Scientist: The target is a bacterial DUF5615 domain-containing protein: MRLLFDHNMSPRLVRSLSDLYPDSSHVSLVGLATADDRTVWQYAQTHDYIIVTKDSDFSDINVLLGFPPKTLWLRLGNCTTGDIERALRNGHMAITNFAADPTIGTLELFE

The starting nanobody, numbered sequentially: QVQLVETGGGLVQPGGSLRLSCTASGFTFSEYNMNWVRQAPGKGLEWLSGIYSDARIKSYADSVKGRFTISRDNAKNTLYLQMNSLQPDDTAVYFCARSHENPFTFSLENLAYWGQGTQVTVSS

This is the structural model for those sequences.
């Protein structure tokens, strides 16, 4: 499985997490840095990404339009890029199971 | 022996809110993922939400996303479901449930221990 990070997160996460999440990307690295959420959603669907976001908007799109793409919603509060990396490393097994589950479209990670 | 007891059900008007509680005993609650499931009259079981043992990972069925919030208090051995914006289609018996092992998937087939349920009725 591979992740697509939303504009609210550092693109350095792509490299720093490449051991656990190879072939991941960031909206700025695929020409979508200023794209609206629907465009990002369609890109993720077409290219088999799980969207990683800090906002509810992609979960709302999932309710309206379904999945794929799945959404990984980070609800970590006031967090650094290091906090995000740590959460994704600690949650790797749960995220792997989520990616394979055909019945669940959104996973929420908390502090 | 594992025991799960749901409370907090009742009659509520459309648009209203309820908070369900599930008190656990007979196992180390803080070591297990927990789930809410409901069964509407004449219908099958519907998985609603799951929460990891440390509360750091949660997931919701599309039907309740944005309206329901799962939470837990491991010090009180209690699982919660805050239900907002209730509609007549939310009328059901609500169960808390635990899988046989950890870790797992949030799916009905993995759920081994169940409470007796609490009735929620949404009606004007």
């Amino acid at each position: 499985m591979r992740l697509l990070f939303d504009h609210n997160m550092s693109p350095r996460l792509v490299r720093s997490l490449s051991d656990l999440y190879p072939d991941s990307s960031h909206v700025s690295l695929v020409g979508l840095a200023t794209a609206d959420d629907r465009t990002v959603w369609q890109y993720a669907q077409t290219h088999d990404y799980i969207i990683v976001t800090k906002d509810s908007d992609f979960s709302d799109i999932n309710v309206l339009l379904g999945f794929p793409p799945k959404t990984l919603w980070l609800r970590l509060g006031n967090c650094t890029t290091g906090d995000i990396e740590r959460a994704l490393r600690n949650g790797h097994m749960a995220i792997t199971n989520f990616a394979a589950d055909p019945t669940i479209g959104t996973l929420e990670l908390f502090e | 022996q594992v025991q799960l007891v749901e409370t907090g059900g009742g009659l509520v008007q459309p648009g209203g809110s309820l908070r369900l509680s599930c008190t656990a005993s007979g196992f180390t609650f803080s070591e297990y993922n927990m789930n809410w499931v409901r069964q509407a009259p004449g219908k099958g079981l519907e998985w609603l939400s799951g929460i990891y043992s440390d509360a750091r990972i949660k997931s919701y069925a599309d039907s309740v996303k944005g309206r329901f919030t799962i939470s837990r208090d491991n010090a009180k051995n209690t699982l919660y479901l805050q239900m907002n914006s209730l509609q007549p289609d939310d009328t059901a018996v609500y169960f808390c449930a635990r899988s046989h092992e950890n870790p797992f998937t949030f799916s009905l087939e993995n759920l081994a221990y169940w409470g007796q349920g609490t009735q929620v009725t949404v009606s004007s």

Colleague: Every structure and binding effect here is predicted by computation, not measured in a laboratory.

Scientist: The first trial is A55T/I57N/K58Y, in the binder's CDR2. Ala55 grazes target Phe110, Ile57 rests on target Leu107 and Leu109, and Lys58 lies against target Phe110 while hydrogen-bonding backbone to backbone with target Glu108. Does predicted binding drop?

Colleague: Yes, it drops, and no reliable pose emerges. Polar asparagine may suit those leucines poorly, but any of the mutations could be responsible. The starting design remains the incumbent.

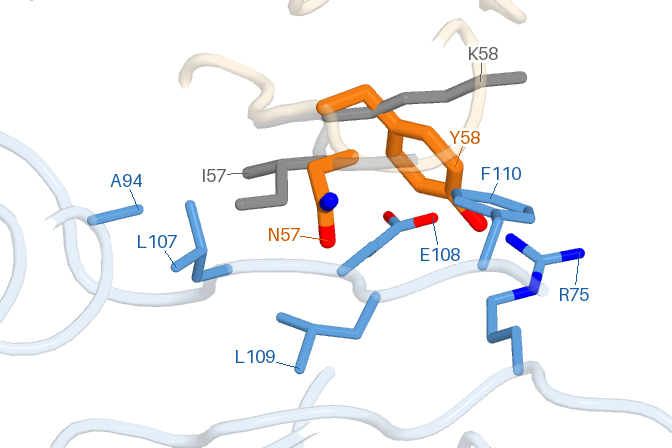
I57N/K58Y overlaid on the incumbent's pose near target Leu107 through Phe110, with old side chains gray, new ones orange and target residues blue. Throughout, dashed lines are the polar contacts of just the one model drawn; the text goes by what most predictions agree on, which may be fewer bonds.

Scientist: Next is K58P/S59L/F104Q. Binder Lys58 pairs with target Glu108, Ser59 hydrogen-bonds to the target's Thr106 backbone, and Phe104 in CDR3 brushes target Asn97. Keep, cut, or indifferent?

Colleague: Cut; predicted binding worsens, and the pose is uncertain. Proline lacks a backbone amide hydrogen and leucine lacks serine's hydroxyl, so both CDR2 attachments could suffer.

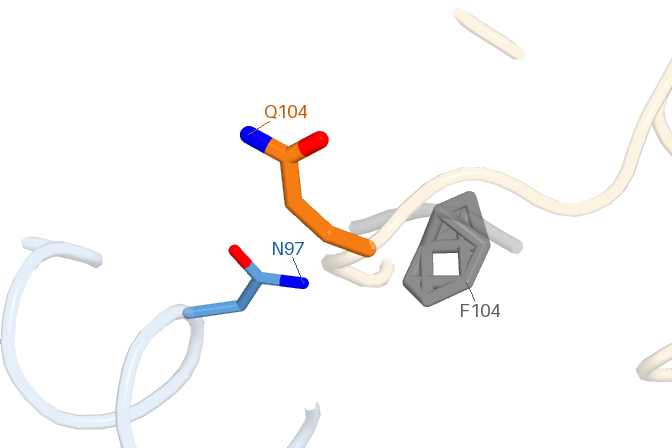
F104Q overlaid on the incumbent's pose beside target Asn97.

Scientist: In R56K/K58R, binder Arg56 and Lys58 start out paired with the backbones of target Phe110 and Glu108. Is the swap bad news?

Colleague: No, good news: predicted binding rises, making this the incumbent. Both pairings survive, and Lys56 adds contact with target Glu111, a plausible partner for its positive charge. Binder Phe104 gains packing against target Ala94, while Phe106 loosens from target Ile104. Neither mutation can take sole credit.

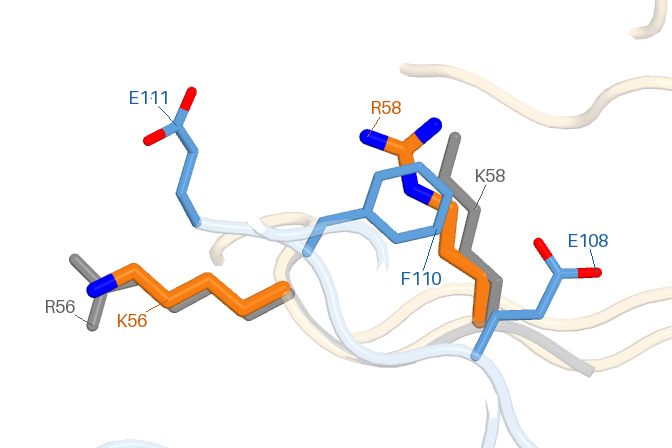
R56K/K58R beside target Glu108, Phe110 and Glu111.

Scientist: Judge Y52F/T105A. Binder Tyr52 in CDR2 sits on the target's helical Ala94, and Thr105 in CDR3 skims target Asn97 and Asp101. Does modelled binding drop?

Colleague: No, it climbs, and both mutations carry forward. Phe52 retains the contact with target Ala94, and Ala105 settles against target Asn97. Perhaps the tyrosine hydroxyl is unnecessary beside a methyl group, and the smaller alanine lets CDR3 approach the helix.

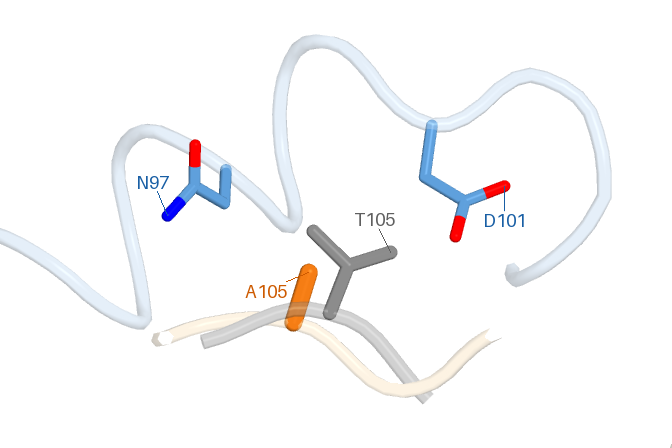
T105A near target Asn97 and Asp101.

Scientist: Give me a call on K56Y/R58F/F104Y. Binder Lys56 and Arg58 pair with the target strand, and Phe104 now leans on target Met93. Keep or cut?

Colleague: Cut; predicted binding worsens sharply. There is no dependable pose, but replacing positive charges with bulky rings near target Glu108 and Glu111 may be costly.

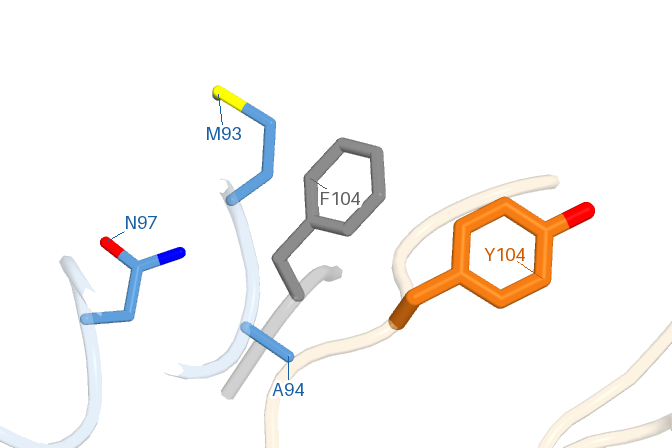
F104Y overlaid on the incumbent's pose near target Met93, Ala94 and Asn97.

Scientist: With S53D/F104E, binder Ser53 in CDR2 has no steady contact to begin with, while Phe104 touches target Met93. Real talk, is it bad news?

Colleague: Yes, predicted binding suffers badly. Both mutations add negative charge, but without a trustworthy pose, contacts cannot tell us which matters.

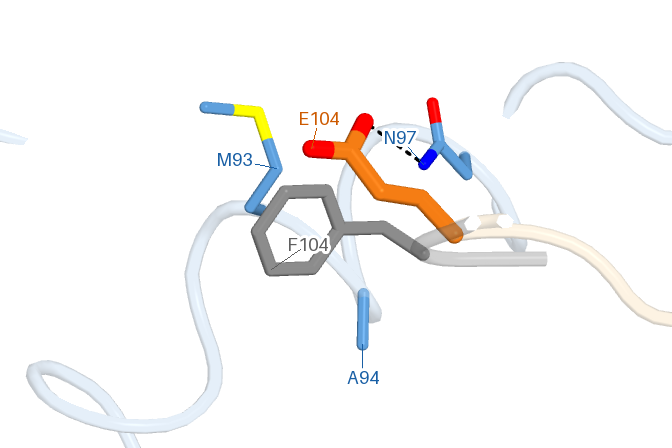
F104E beside target Met93, Ala94 and Asn97.

Scientist: Judge A55V/F106P. Binder Ala55 just reaches target Phe110, and Phe106 in CDR3 brushes target Asp101 and Ile104. Does predicted binding fall?

Colleague: Yes, steeply, and the binder's placement is unresolved. Branched valine might strain CDR2, or proline might reshape CDR3, even though both positions make only light contact.

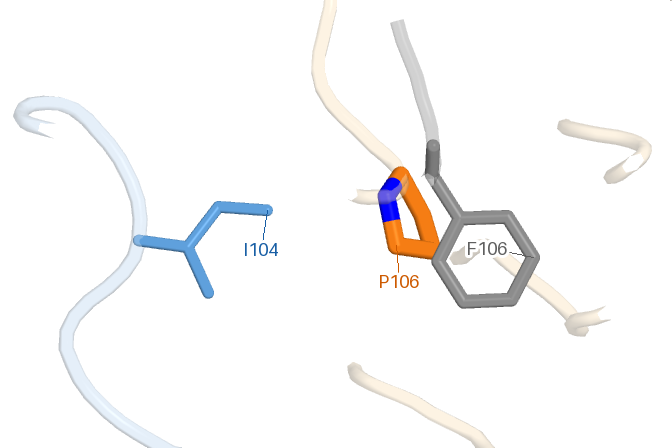
F106P next to target Ile104.

Scientist: Your call on R58N/F104Y/F106P? Binder Arg58 meets target Glu108 and Phe110, Phe104 rests on target Met93, and Phe106 skims target Asp101 and Ile104.

Colleague: Cut; expected binding is far weaker, with no convincing pose. F106P recurs, which makes it a suspect, though losing arginine could matter too.

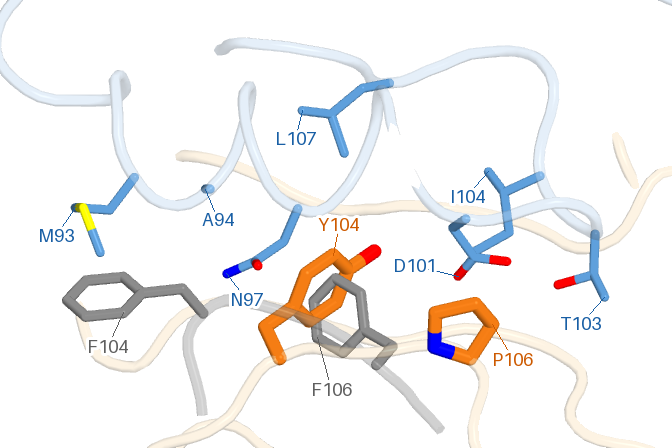
F104Y/F106P overlaid on the incumbent's pose near target Met93, Asn97, Ile104 and Leu107.

Scientist: Now A55G/F104E/S107G. Binder Ala55 grazes target Phe110, Phe104 contacts target Met93, and Ser107 in CDR3 has no steady partner. Bad news?

Colleague: No, good news: predicted binding rises, and this becomes the incumbent. Glu104 lies against target Met93 and Ala94, hydrogen-bonds to that alanine's backbone, and uses its own backbone to bond with target Asn97. Binder Lys65 gains a hydrogen bond to target Asn62, and Phe106 settles on target Leu107.

The glycines add no contacts, but may let the loops adjust. Since F104E also appears in the losing trial with S53D, its value seems to depend on the accompanying mutations.

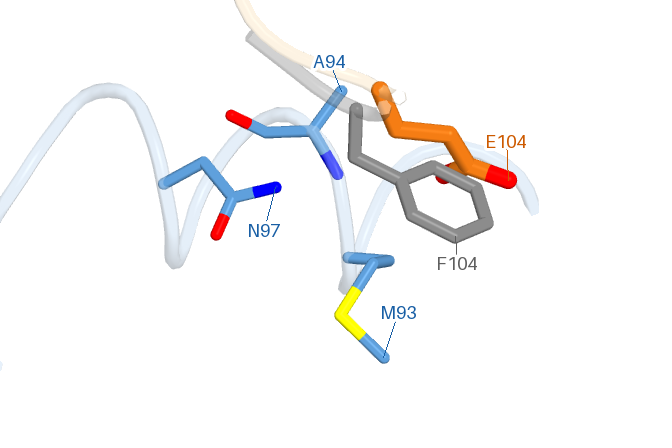
F104E with target Met93, Ala94 and Asn97.

Scientist: Judge F52Y/E104Y. Binder Phe52 touches target Ala94, and Glu104 has those helix contacts. Does computed binding drop?

Colleague: Yes, by a lot. Tyr52 still touches target Ala94, and Tyr104 lies along the helix, keeping the backbone bond to target Asn97. However, the hydrogen bond to target Ala94 disappears, as do the new contacts of binder Lys65 and Phe106. Aromatic packing apparently cannot make up for them.

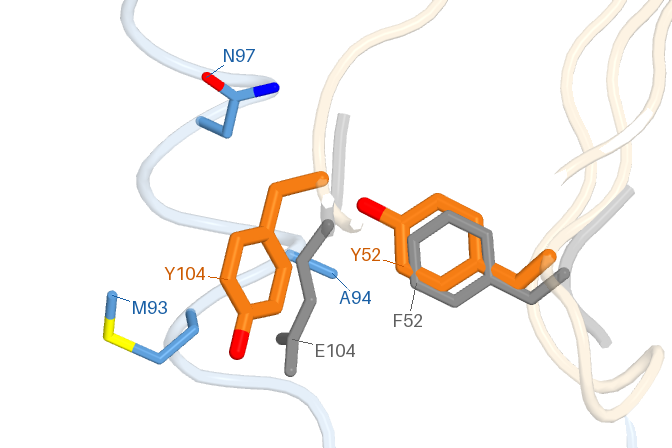
F52Y/E104Y near target Met93, Ala94 and Asn97.

Scientist: In G55V/R58Q, binder Gly55 starts in light contact with target Phe110, and Arg58 lies on that ring while pairing with target Glu108. Keep, cut, or indifferent?

Colleague: Cut; predicted binding worsens greatly, leaving no clear pose. Glutamine removes a positive charge near the target's glutamate, and valine may resist a backbone shape that glycine allows.

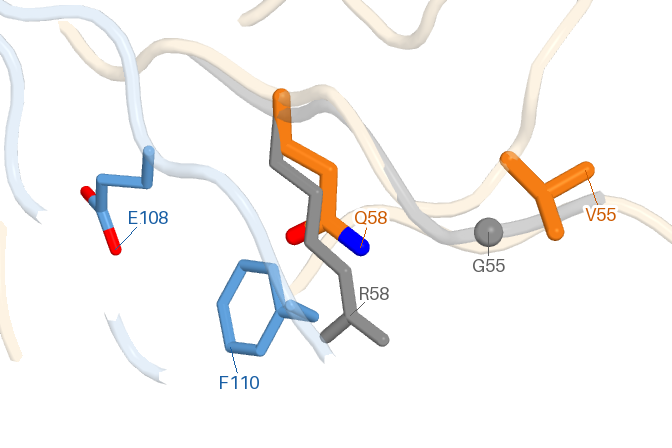
G55V/R58Q beside target Glu108 and Phe110.

Scientist: What about R58M/E101P? Binder Arg58 engages target Glu108 and Phe110, while Glu101 in CDR3 makes no lasting contact. Is that bad news?

Colleague: Yes, modelled binding suffers heavily, and the pose is unreliable. Methionine keeps a long side chain without the charge, hinting that length is insufficient, but proline could separately distort CDR3.

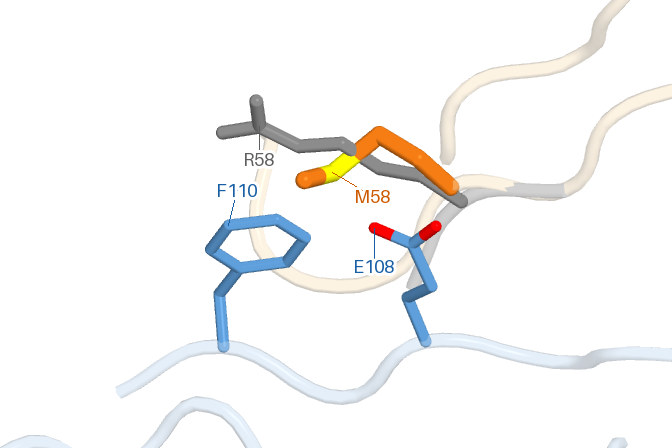
R58M overlaid on the incumbent's pose near target Glu108 and Phe110.

Scientist: Judge G55S/E104G. Binder Gly55 skims target Phe110, and Glu104 engages target Met93, Ala94 and Asn97. Does predicted binding drop?

Colleague: Yes, it drops. Ser55 makes the same light contact, while Gly104 keeps only the backbone bond to target Asn97. Binder Lys65 also loses its packing against target Thr106. The missing glutamate side chain is a likely contributor.

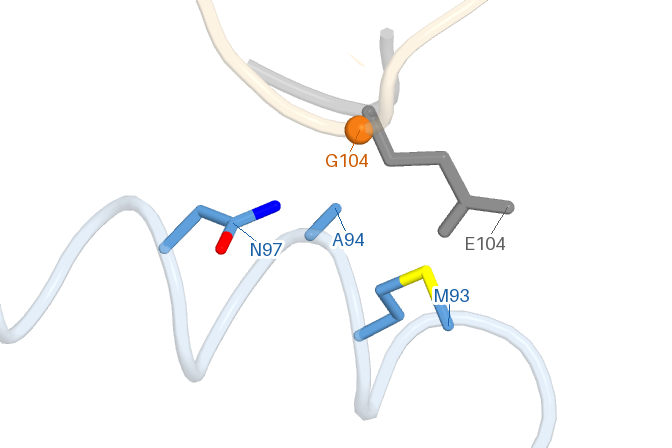
E104G beside target Met93, Ala94 and Asn97.

Scientist: Give me a call on G55V/R58N. Again, binder Gly55 grazes target Phe110, and Arg58 meets target Glu108 and Phe110.

Colleague: Cut; predicted binding is much worse, without a settled pose. Short, neutral asparagine may cover the target's ring poorly, though valine again clouds the attribution.

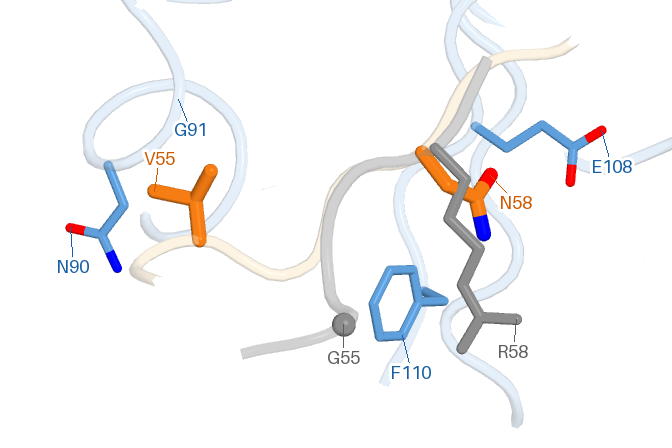
G55V/R58N with target Asn90, Gly91, Glu108 and Phe110.

Scientist: Take F52D/K56E/E104R. Binder Phe52 sits on target Ala94, Lys56 meets target Phe110 and Glu111, and Glu104 bonds to the target helix. Real talk, bad news?

Colleague: Yes, expected binding suffers severely, and no credible pose appears. Glu56 could repel target Glu111, Asp52 gives up a hydrophobic ring, and Arg104 may not reproduce glutamate's fit.

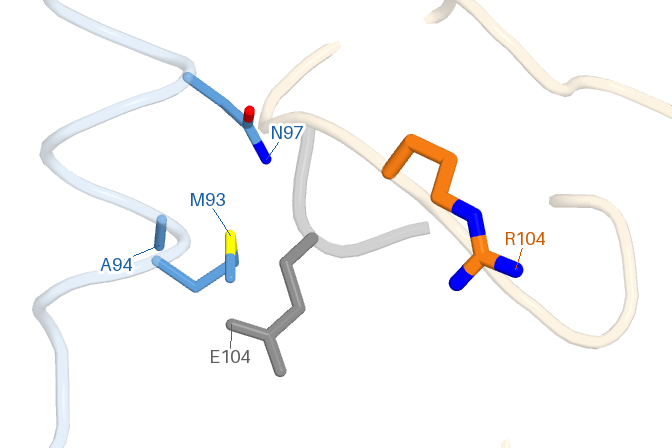
E104R overlaid on the incumbent's pose near target Met93, Ala94 and Asn97.

Scientist: Judge G55I/R58V. Binder Gly55 lightly touches target Phe110, and Arg58 rests there while pairing with target Glu108. Does predicted binding fall?

Colleague: Yes, sharply. Yet Val58 keeps the backbone pairing and touches both target residues. Ile55 now brushes target Asn90, Gly91 and Ala94, and binder Lys65 loses packing against target Thr106. Strand pairing alone seems insufficient; lost charge or a displaced loop could explain the decline.

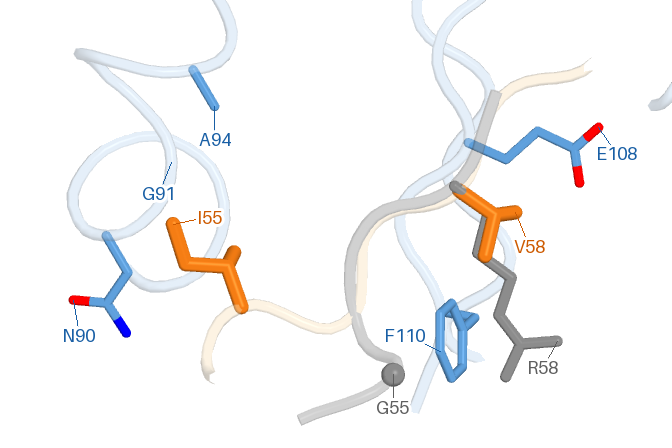
G55I/R58V near target Asn90, Gly91, Ala94, Glu108 and Phe110.

Scientist: Your call on K56Y/E104L? Binder Lys56 pairs with target Phe110 and touches target Glu111, while Glu104 bonds to target Ala94 and Asn97.

Colleague: Cut; computed binding is far poorer, and the pose is in doubt. Leucine's side chain cannot hydrogen-bond, and tyrosine removes the positive charge near target Glu111. Either could hurt.

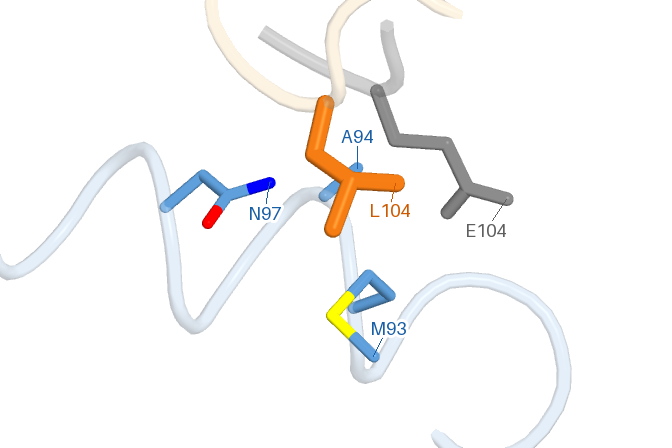
E104L overlaid on the incumbent's pose near target Met93, Ala94 and Asn97.

Scientist: Which design is best overall?

Colleague: The one carrying Y52F/A55G/R56K/K58R/F104E/T105A/S107G, predicted to bind far better than the start, with a confidently modelled interface: QVQLVETGGGLVQPGGSLRLSCTASGFTFSEYNMNWVRQAPGKGLEWLSGIFSDGKIRSYADSVKGRFTISRDNAKNTLYLQMNSLQPDDTAVYFCARSHENPEAFGLENLAYWGQGTQVTVSS

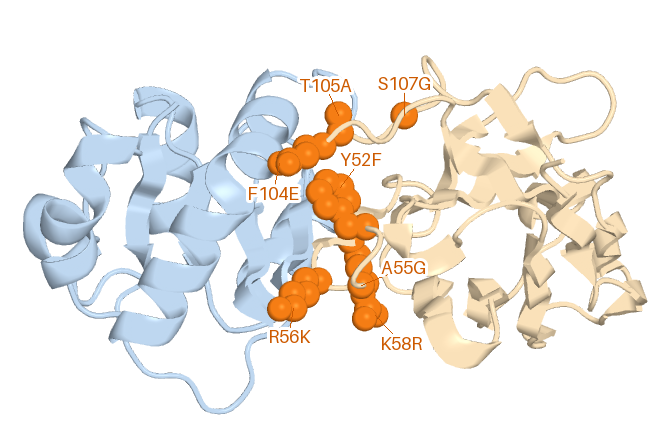
The final complex, with the target pale blue, the binder pale orange and side chains that differ from the start as orange spheres.

Scientist: So what does this target want from a binder?

Colleague: The predictions favor a CDR2 that pairs with the target strand from Thr106 to Phe110. That means positive Lys56 and Arg58 near the target's glutamates, hydrophobic Ile57 against its leucines, and Ser59 bonding to its backbone. The framework contributes too: Trp47 meets target Ile104, Tyr60 target Glu108, and Asp62 target Phe67, while Lys65 bonds to target Asn62 and Thr106.

Against the target helix at Met93, Ala94 and Asn97, they favor the binder's aromatic Phe52, small Ala105, and a Glu104 that both packs and hydrogen-bonds. Binder Phe106 supplies a ring for target Leu107, with flexible glycines at binder positions 55 and 107.

They disfavor binders with branched residues at 55, no positive charge at 56 or 58, proline at 58, 101 or 106, or the tested replacements for Glu104. Because every trial combines mutations, each of these single-position preferences remains an inference.